Designing a nanobody against PurS

The target is the phosphoribosylformylglycinamidine synthase subunit PurS from a Chloroflexota bacterium.

Target sequence: MSETYLAHIRVYFKPGIHDPESETISRALGRLGFDQIASLSAGKFFDVNIEAGDADDASKIARQMCDTLLANPVIETYSVEIVD

Starting nanobody, numbered sequentially along the chain: EVQLLESGGGLVQAGDSLRLSCAASGRTSTIKTMGWFRQAPGKEREFVAAIDWVEGSTYYADSVKGRFTISRDNAKNTVYLQMNSLKPEDTAIYYCAASRVYSERTYSTPEGYKYWGQGTQVTVSS

Folding the sequences together gives this model.
């Protein structure tokens, strides 16, 4: 009864957390003439194929992956979408 | 496609209780979060409550904590909003919303929700 579900996982810094990479990129874009930037954030993206009994089960597994390894809970947050 | 249908709105007196229902139909297995928003005339749509469909965690706007309770019935694909100790400032059109995405960051913003119901009017007279 197991099926394979594609999870789209995004991991990014929590609001207010210092993100040196995004700050460096934003400053570089400003020096290149992109003055229109209101905000910039960078993050990680994971596409994970998960064997599970249903989409809710796949979502729980993906959240566990994030809670265990893919996101640092002190400074990062994540979102999970199971693609049907 | 997910379709949402709210019911249970009406005219009540301050201090009364009212229970709203939102029935989901269509491809409901993809829903991961459901919530309630409200909009009073001349104001922006405001977060009221949300529930994580998978694990059942609930979230509330400060203005309704202790008075409103969100709950779900997975067998009926329905969420409820129990509204107690209603005040005139609770008067608004109440909208049910649903998202396929689990996120701790966006449950309280309208932009985090793809599917919306038509709304049900709640009027609280003093």
């Amino acid at each position: 009864m197991s099926e394979t579900y594609l999870a789209h996982i995004r991991v990014y810094f929590k609001p207010g957390i210092h993100d040196p990479e995004s700050e460096t990129i934003s400053r570089a874009l400003g020096r290149l003439g992109f003055d229109q930037i209101a905000s910039l954030s960078a993050g990680k993206f994971f596409d994970v194929n998960i064997e599970a009994g249903d989409a809710d089960d796949a979502s729980k597994i993906a959240r566990q992956m994030c809670d265990t390894l893919l996101a640092n809970p002190v400074i990062e947050t994540y979102s999970v979408e199971i693609v049907d | 496609e997910v379709q949402l249908l709210e019911s249970g709105g009406g005219l009540v007196q301050a201090g009364d209780s009212l229970r709203l229902s939102c029935a989901a139909s269509g491809r409901t297995s993809t829903i991961k979060t459901m919530g309630w928003f409200r909009q009073a005339p001349g104001k922006e749509r405001e977060f009221v409550a949300a529930i994580d469909w998978v694990e059942g965690s609930t979230y509330y706007a400060d203005s309704v904590k202790g008075r409103f309770t969100i709950s779900r019935d997975n067998a009926k694909n329905t969420v409820y909003l129990q509204m107690n100790s209603l005040k005139p400032e609770d008067t608004a059109i109440y909208y049910c919303a649903a998202s396929r995405v689990y996120s701790e960051r966006t449950y309280s913003t309208p932009e985090g929700y793809k599917y919306w119901g038509q709304g049900t009017q709640v009027t609280v007279s003093s």

All structures here are computed, and each change in binding reflects how a structure prediction model rates that variant's interface, with nothing measured.

The first step is S29A, which removes a hydroxyl from the binder's CDR1. The starting design has no reliable placement on the target, so S29 has no contacts to describe. The mutation is predicted to leave binding about the same. The model is just as unsure where the alanine variant sits, and the starting sequence remains the template, the best design so far and the one on which each new mutation is made.

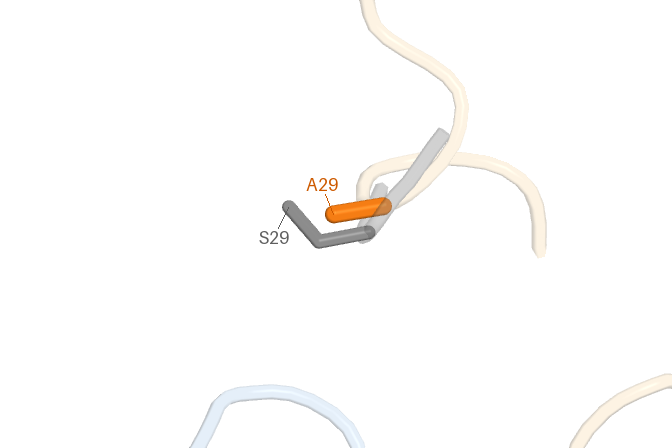
S29A, with no target residue near enough to draw; close-ups show the old side chain in gray, the new one in orange and target residues in blue. Each close-up shows one of several predicted models, with close polar atoms joined by dashes; some don't hold up in repeat predictions, and the text doesn't count them.

Next, R105Y exchanges a long, positively charged side chain in CDR3 for an aromatic one. With the complex still unsettled, R105 has no known partner. This mutation is predicted to strengthen binding. The nanobody now takes up a defined position, with Y105 lying against the target's loop residues K14 and P15 and its strand residue T77. A flat ring suits the nonpolar surface of a proline and the carbon stem of a lysine, whereas arginine may have been repelled by K14. The R105Y variant becomes the template.

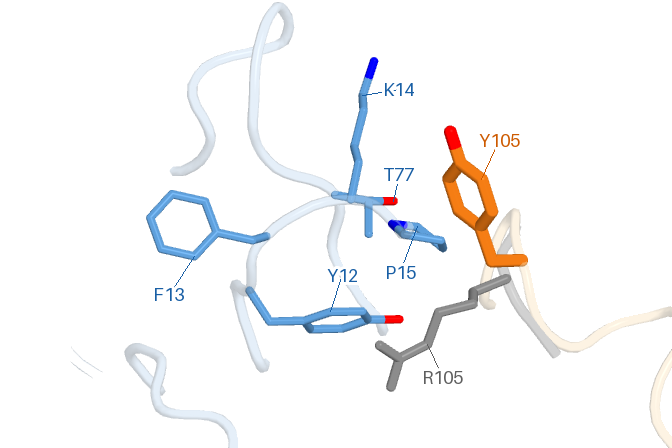
R105Y, shown with target residues Y12, F13, K14, P15 and T77.

Back in CDR1, T30N replaces a threonine that only grazes the target's C-terminal D84. Predicted binding hardly moves. N30 does form hydrogen bonds to D84 and to the backbone of the target's I82, but polar groups must give up water to pair with each other, and that may cancel the gain. The template keeps T30.

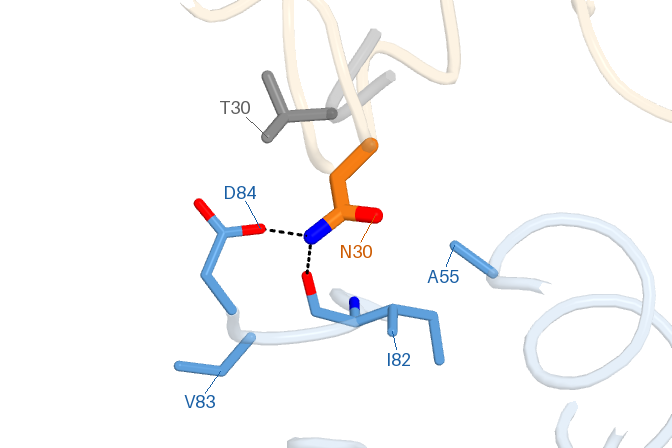
T30N, shown with target residues A55, I82, V83 and D84.

S29K puts a lysine in CDR1 where serine just brushes A55 of the target's helix. The model predicts stronger binding. The contacts offer little explanation: K29 only skims the target's A55 and D56, and the binder's R100 loses a salt bridge to the target's E81. One possibility is that a positive charge is welcome near the acidic D56 and D84 even without a fixed partner. S29K joins R105Y in the template.

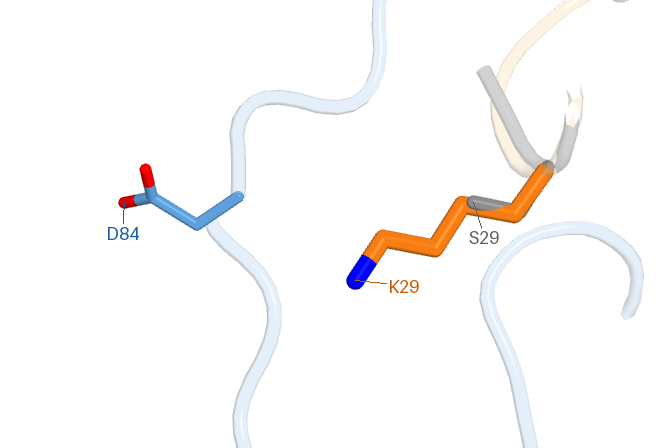
S29K, shown with target residue D84.

In CDR2, D52L swaps an aspartate for a nonpolar residue of similar shape. D52 forms a salt bridge with R63 on the target's helix. Binding is predicted to weaken sharply, and the model can no longer place the nanobody with confidence. Leucine offers arginine neither an opposite charge nor a hydrogen bond acceptor, so the likely reading is that this pair anchors the whole arrangement. D52 stays.

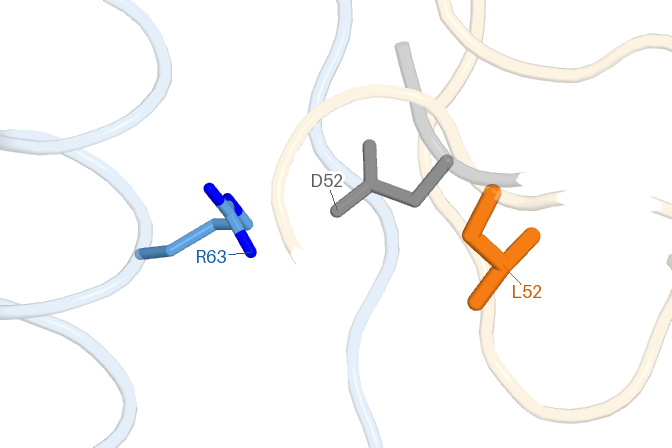
D52L, shown with target residue R63.

R100F brings an aromatic ring to a CDR3 position where arginine makes only glancing contact with the target's strand residues V80 and E81. The prediction is for weaker binding. F100 touches the same residues just as lightly, so the contacts do not account for the difference. The ring may simply find nothing to settle against, while the lost positive charge suited the acidic surroundings. The template retains R100.

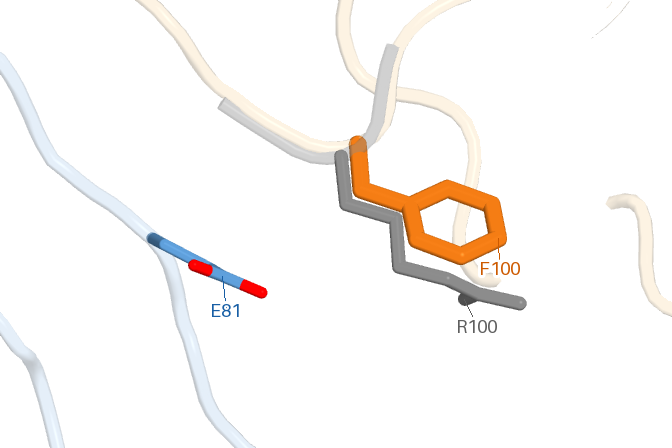
R100F, shown with target residue E81.

Y102F removes only a hydroxyl from CDR3. The ring of Y102 rests against the target's R63 and Y78, and its backbone forms a hydrogen bond with the backbone of V80. This mutation is predicted to weaken binding greatly. F102 preserves both the packing and the backbone bond, which leaves the loss unexplained by the contacts. Because the hydroxyl is the sole chemical difference, it appears to matter, perhaps by suiting the polar environment around R63. Tyrosine is kept.

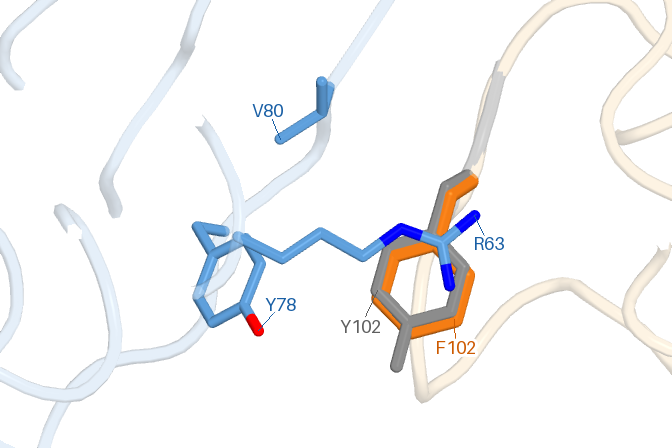
Y102F, shown with target residues R63, Y78 and V80.

K32Q trades a charge for a neutral amide in CDR1. K32 forms a salt bridge with the target's D56 and leans on S59, both in the helix. Here the model predicts much stronger binding. Q32 gives up the salt bridge and makes hydrogen bonds to the target's S59 and R63, while the binder's V54 gains packing against S59. An amide can both donate and accept hydrogen bonds, which suits a serine and an arginine, whereas lysine probably paid a price for bringing its charge near R63. K32Q is carried into the template.

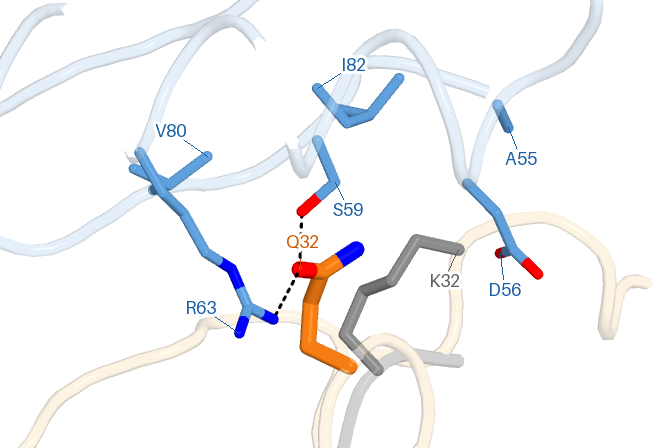
K32Q, shown with target residues A55, D56, S59, R63, V80 and I82.

At the same position, Q32H substitutes a polar ring for the glutamine that bonds to the target's S59 and R63. Predicted binding weakens. H32 lies against S59 and keeps a hydrogen bond to it, but the link to R63 is gone. The more rigid histidine probably cannot satisfy both partners at once, and Q32 remains.

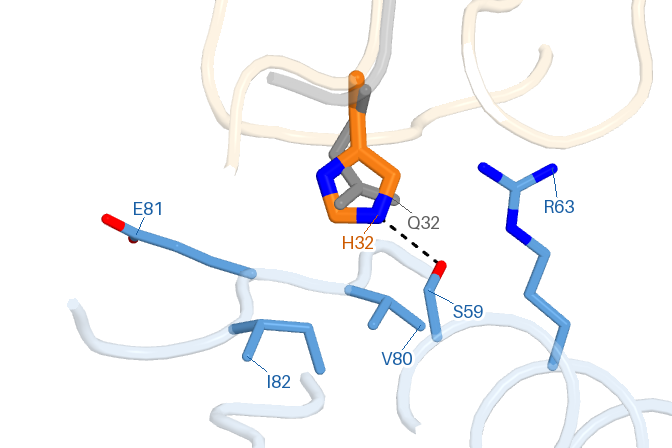
Q32H, shown with target residues S59, R63, V80, E81 and I82.

Q32L puts a purely nonpolar side chain in place of that amide and its bonds to S59 and R63. The result is a predicted weakening of binding. L32 sits against S59 but cannot form side-chain hydrogen bonds, and the binder's V54 loses its packing on S59 and R63. Filling the space is apparently not enough here, so the template is unchanged.

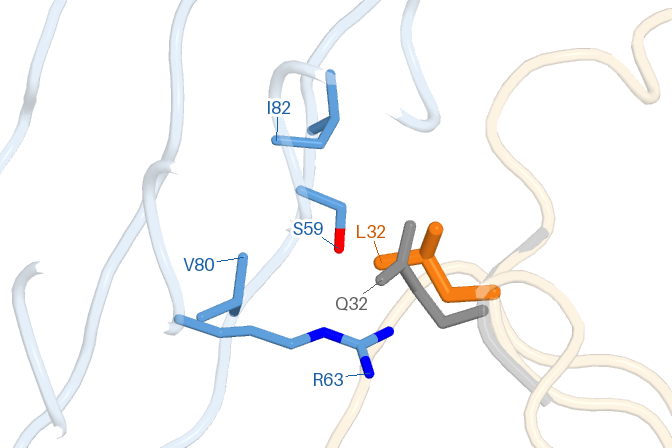
Q32L, shown with target residues S59, R63, V80 and I82.

With Q32W, the glutamine bridging S59 and R63 gives way to the largest aromatic side chain. Binding is expected to be far weaker. W32 spreads across the target's A55, D56, S59 and I82, yet glutamine's hydrogen bonds disappear and the binder's V54 loses its packing on S59. The bulk may hold CDR2 away from the helix, a reminder that touching more of the target need not mean fitting it better. The mutation is dropped.

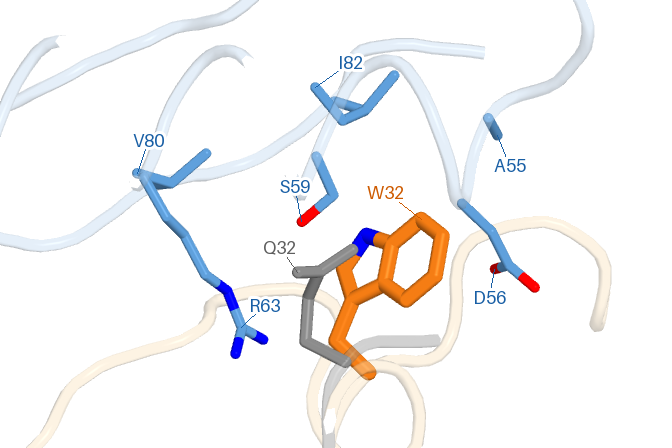
Q32W, shown with target residues A55, D56, S59, R63, V80 and I82.

Q32R places a positive charge where the neutral amide pairs with S59 and R63. The model predicts a steep loss of binding. R32 forms a salt bridge with the target's D56, bonds to the backbone of A55 and rests on S59, but it has no bond to R63, and the binder's V54 again loses its packing on S59. The pattern resembles the original lysine. Taken together, the variants at this position suggest that a neutral side chain able to bond to both S59 and R63 is worth more than a charge pair or added packing. Glutamine stays in the template.

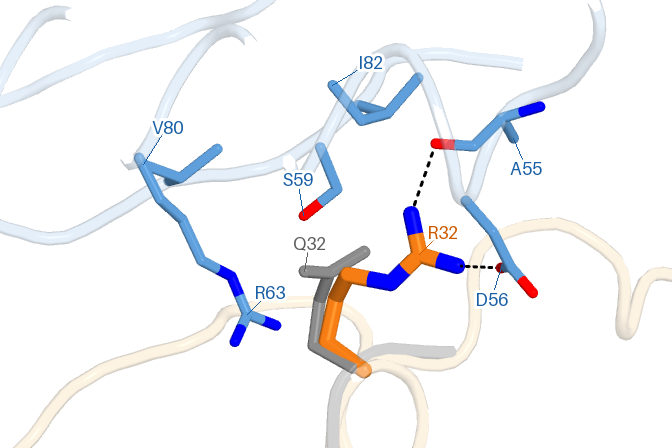
Q32R, shown with target residues A55, D56, S59, R63, V80 and I82.

S103G removes the side chain of a CDR3 serine that lightly touches the target's Y12, Y78 and S79. There is no appreciable change in predicted binding. G103 retains only a faint contact with Y78, which suggests that the serine side chain contributes little. With nothing gained, the template keeps S103.

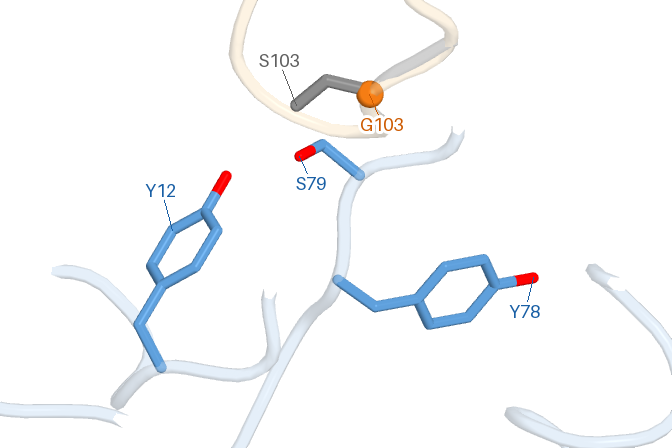
S103G, shown with target residues Y12, Y78 and S79.

In CDR1, R27L replaces an arginine that lies against the target's D84 and forms a salt bridge with it. Binding is predicted to stay at about the same level, even though L27 makes no consistent contact with the target. A salt bridge to an exposed and probably mobile chain end may be worth little, in contrast to the one between the binder's D52 and the target's R63. R27 is left in place.

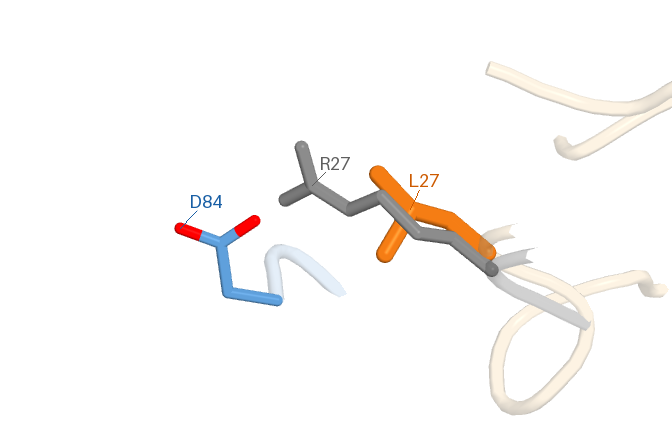
R27L, shown with target residue D84.

V101F enlarges a CDR3 residue that packs against the target's E81. This step is predicted to weaken binding. F101 packs against the same glutamate and finds no new partner, so the contacts give no clear cause. A large ring may be awkward beside a charged residue, or it may disturb the neighboring Y102. Valine is retained.

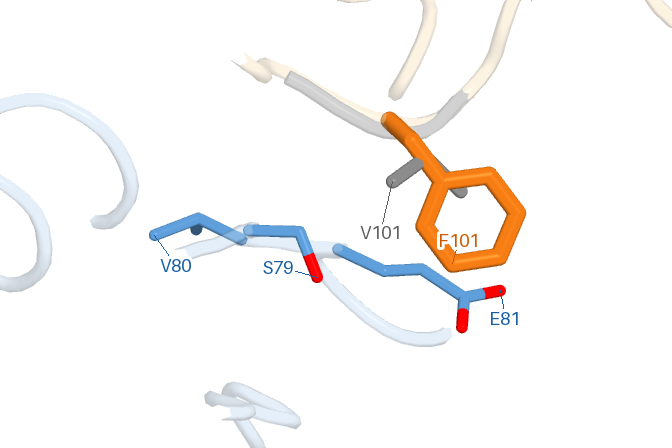
V101F, shown with target residues S79, V80 and E81.

Y102A cuts back to a methyl group the tyrosine that packs on the target's R63 and Y78 and bonds through its backbone to V80. Predicted binding falls a long way. The backbone bond survives, but the ring's packing is gone, and the binder's V54 loses its packing on the target's D56. Alongside Y102F, this suggests that the position needs the whole tyrosine, since neither the backbone bond nor a bare ring is enough. Y102 stays.

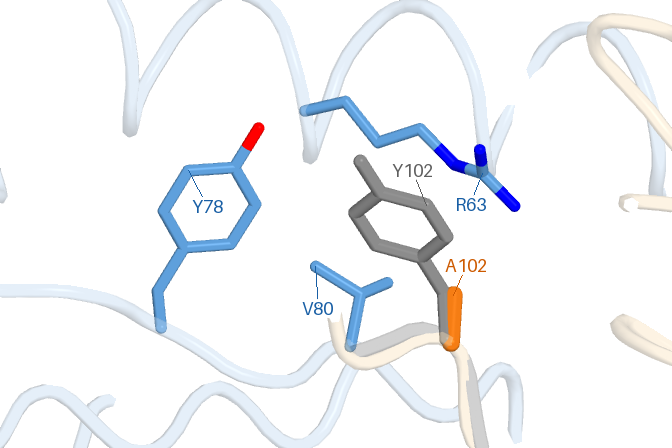
Y102A, shown with target residues R63, Y78 and V80.

K29R exchanges one positive side chain for another in CDR1, where lysine only brushes the target's A55 and D56. The two variants are predicted to bind about equally well. R29 lies against the target's D84 and forms a salt bridge with it, to no evident benefit. That fits the idea that a positive charge in this region matters more than its exact partner. The template keeps K29.

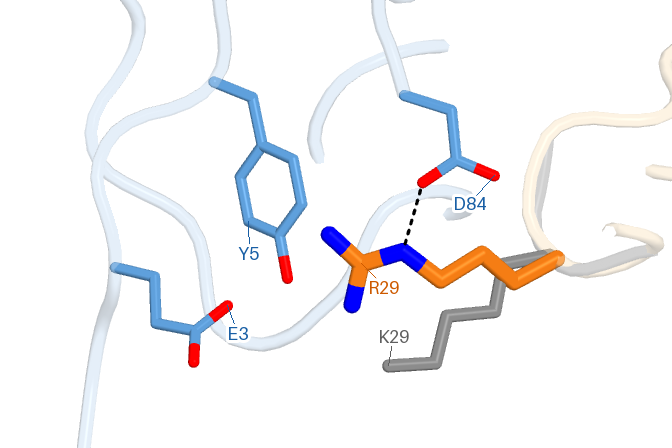
K29R, shown with target residues E3, Y5 and D84.

The best design overall is therefore S29K + K32Q + R105Y. It is predicted to bind far more strongly than the starting nanobody, and its interface is modelled with confidence.

Final sequence: EVQLLESGGGLVQAGDSLRLSCAASGRTKTIQTMGWFRQAPGKEREFVAAIDWVEGSTYYADSVKGRFTISRDNAKNTVYLQMNSLKPEDTAIYYCAASRVYSEYTYSTPEGYKYWGQGTQVTVSS

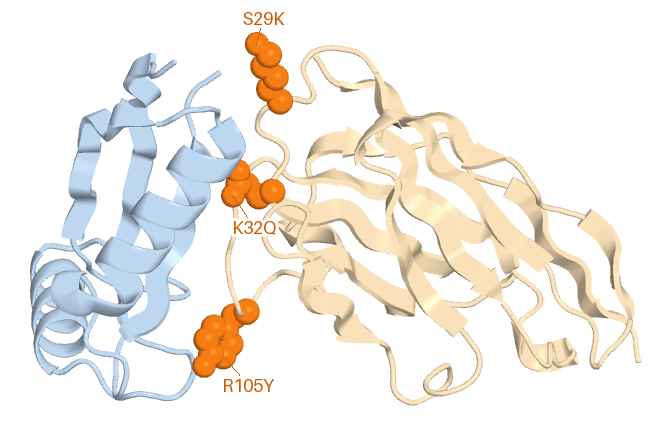
The final complex, with the target in pale blue, the binder in pale orange and the side chains from S29K + K32Q + R105Y as orange spheres.

The predictions favor a binder organized around the target's R63 and the strand beside it. That arginine is best met by an aspartate at binder position 52, a glutamine at 32 that also bonds to S59, and a tyrosine at 102 that also packs on Y78 and pairs its backbone with V80. The binder's V54 and E55, though never mutated, add packing along the helix. Tyrosine at 105 suits the target's K14, P15 and T77, and a compact valine at 101 suits E81. Positive residues are favored at binder positions 29 and 100, near acidic parts of the target, while 27, 30 and 103 tolerate the substitutions tried.

The predictions argue against losing the charge at 52, trimming the tyrosine at 102, placing positive, bulky or purely nonpolar residues at 32, and putting phenylalanine at 100 or 101. They also give little reason to pursue extra polar bonds to the target's terminal D84.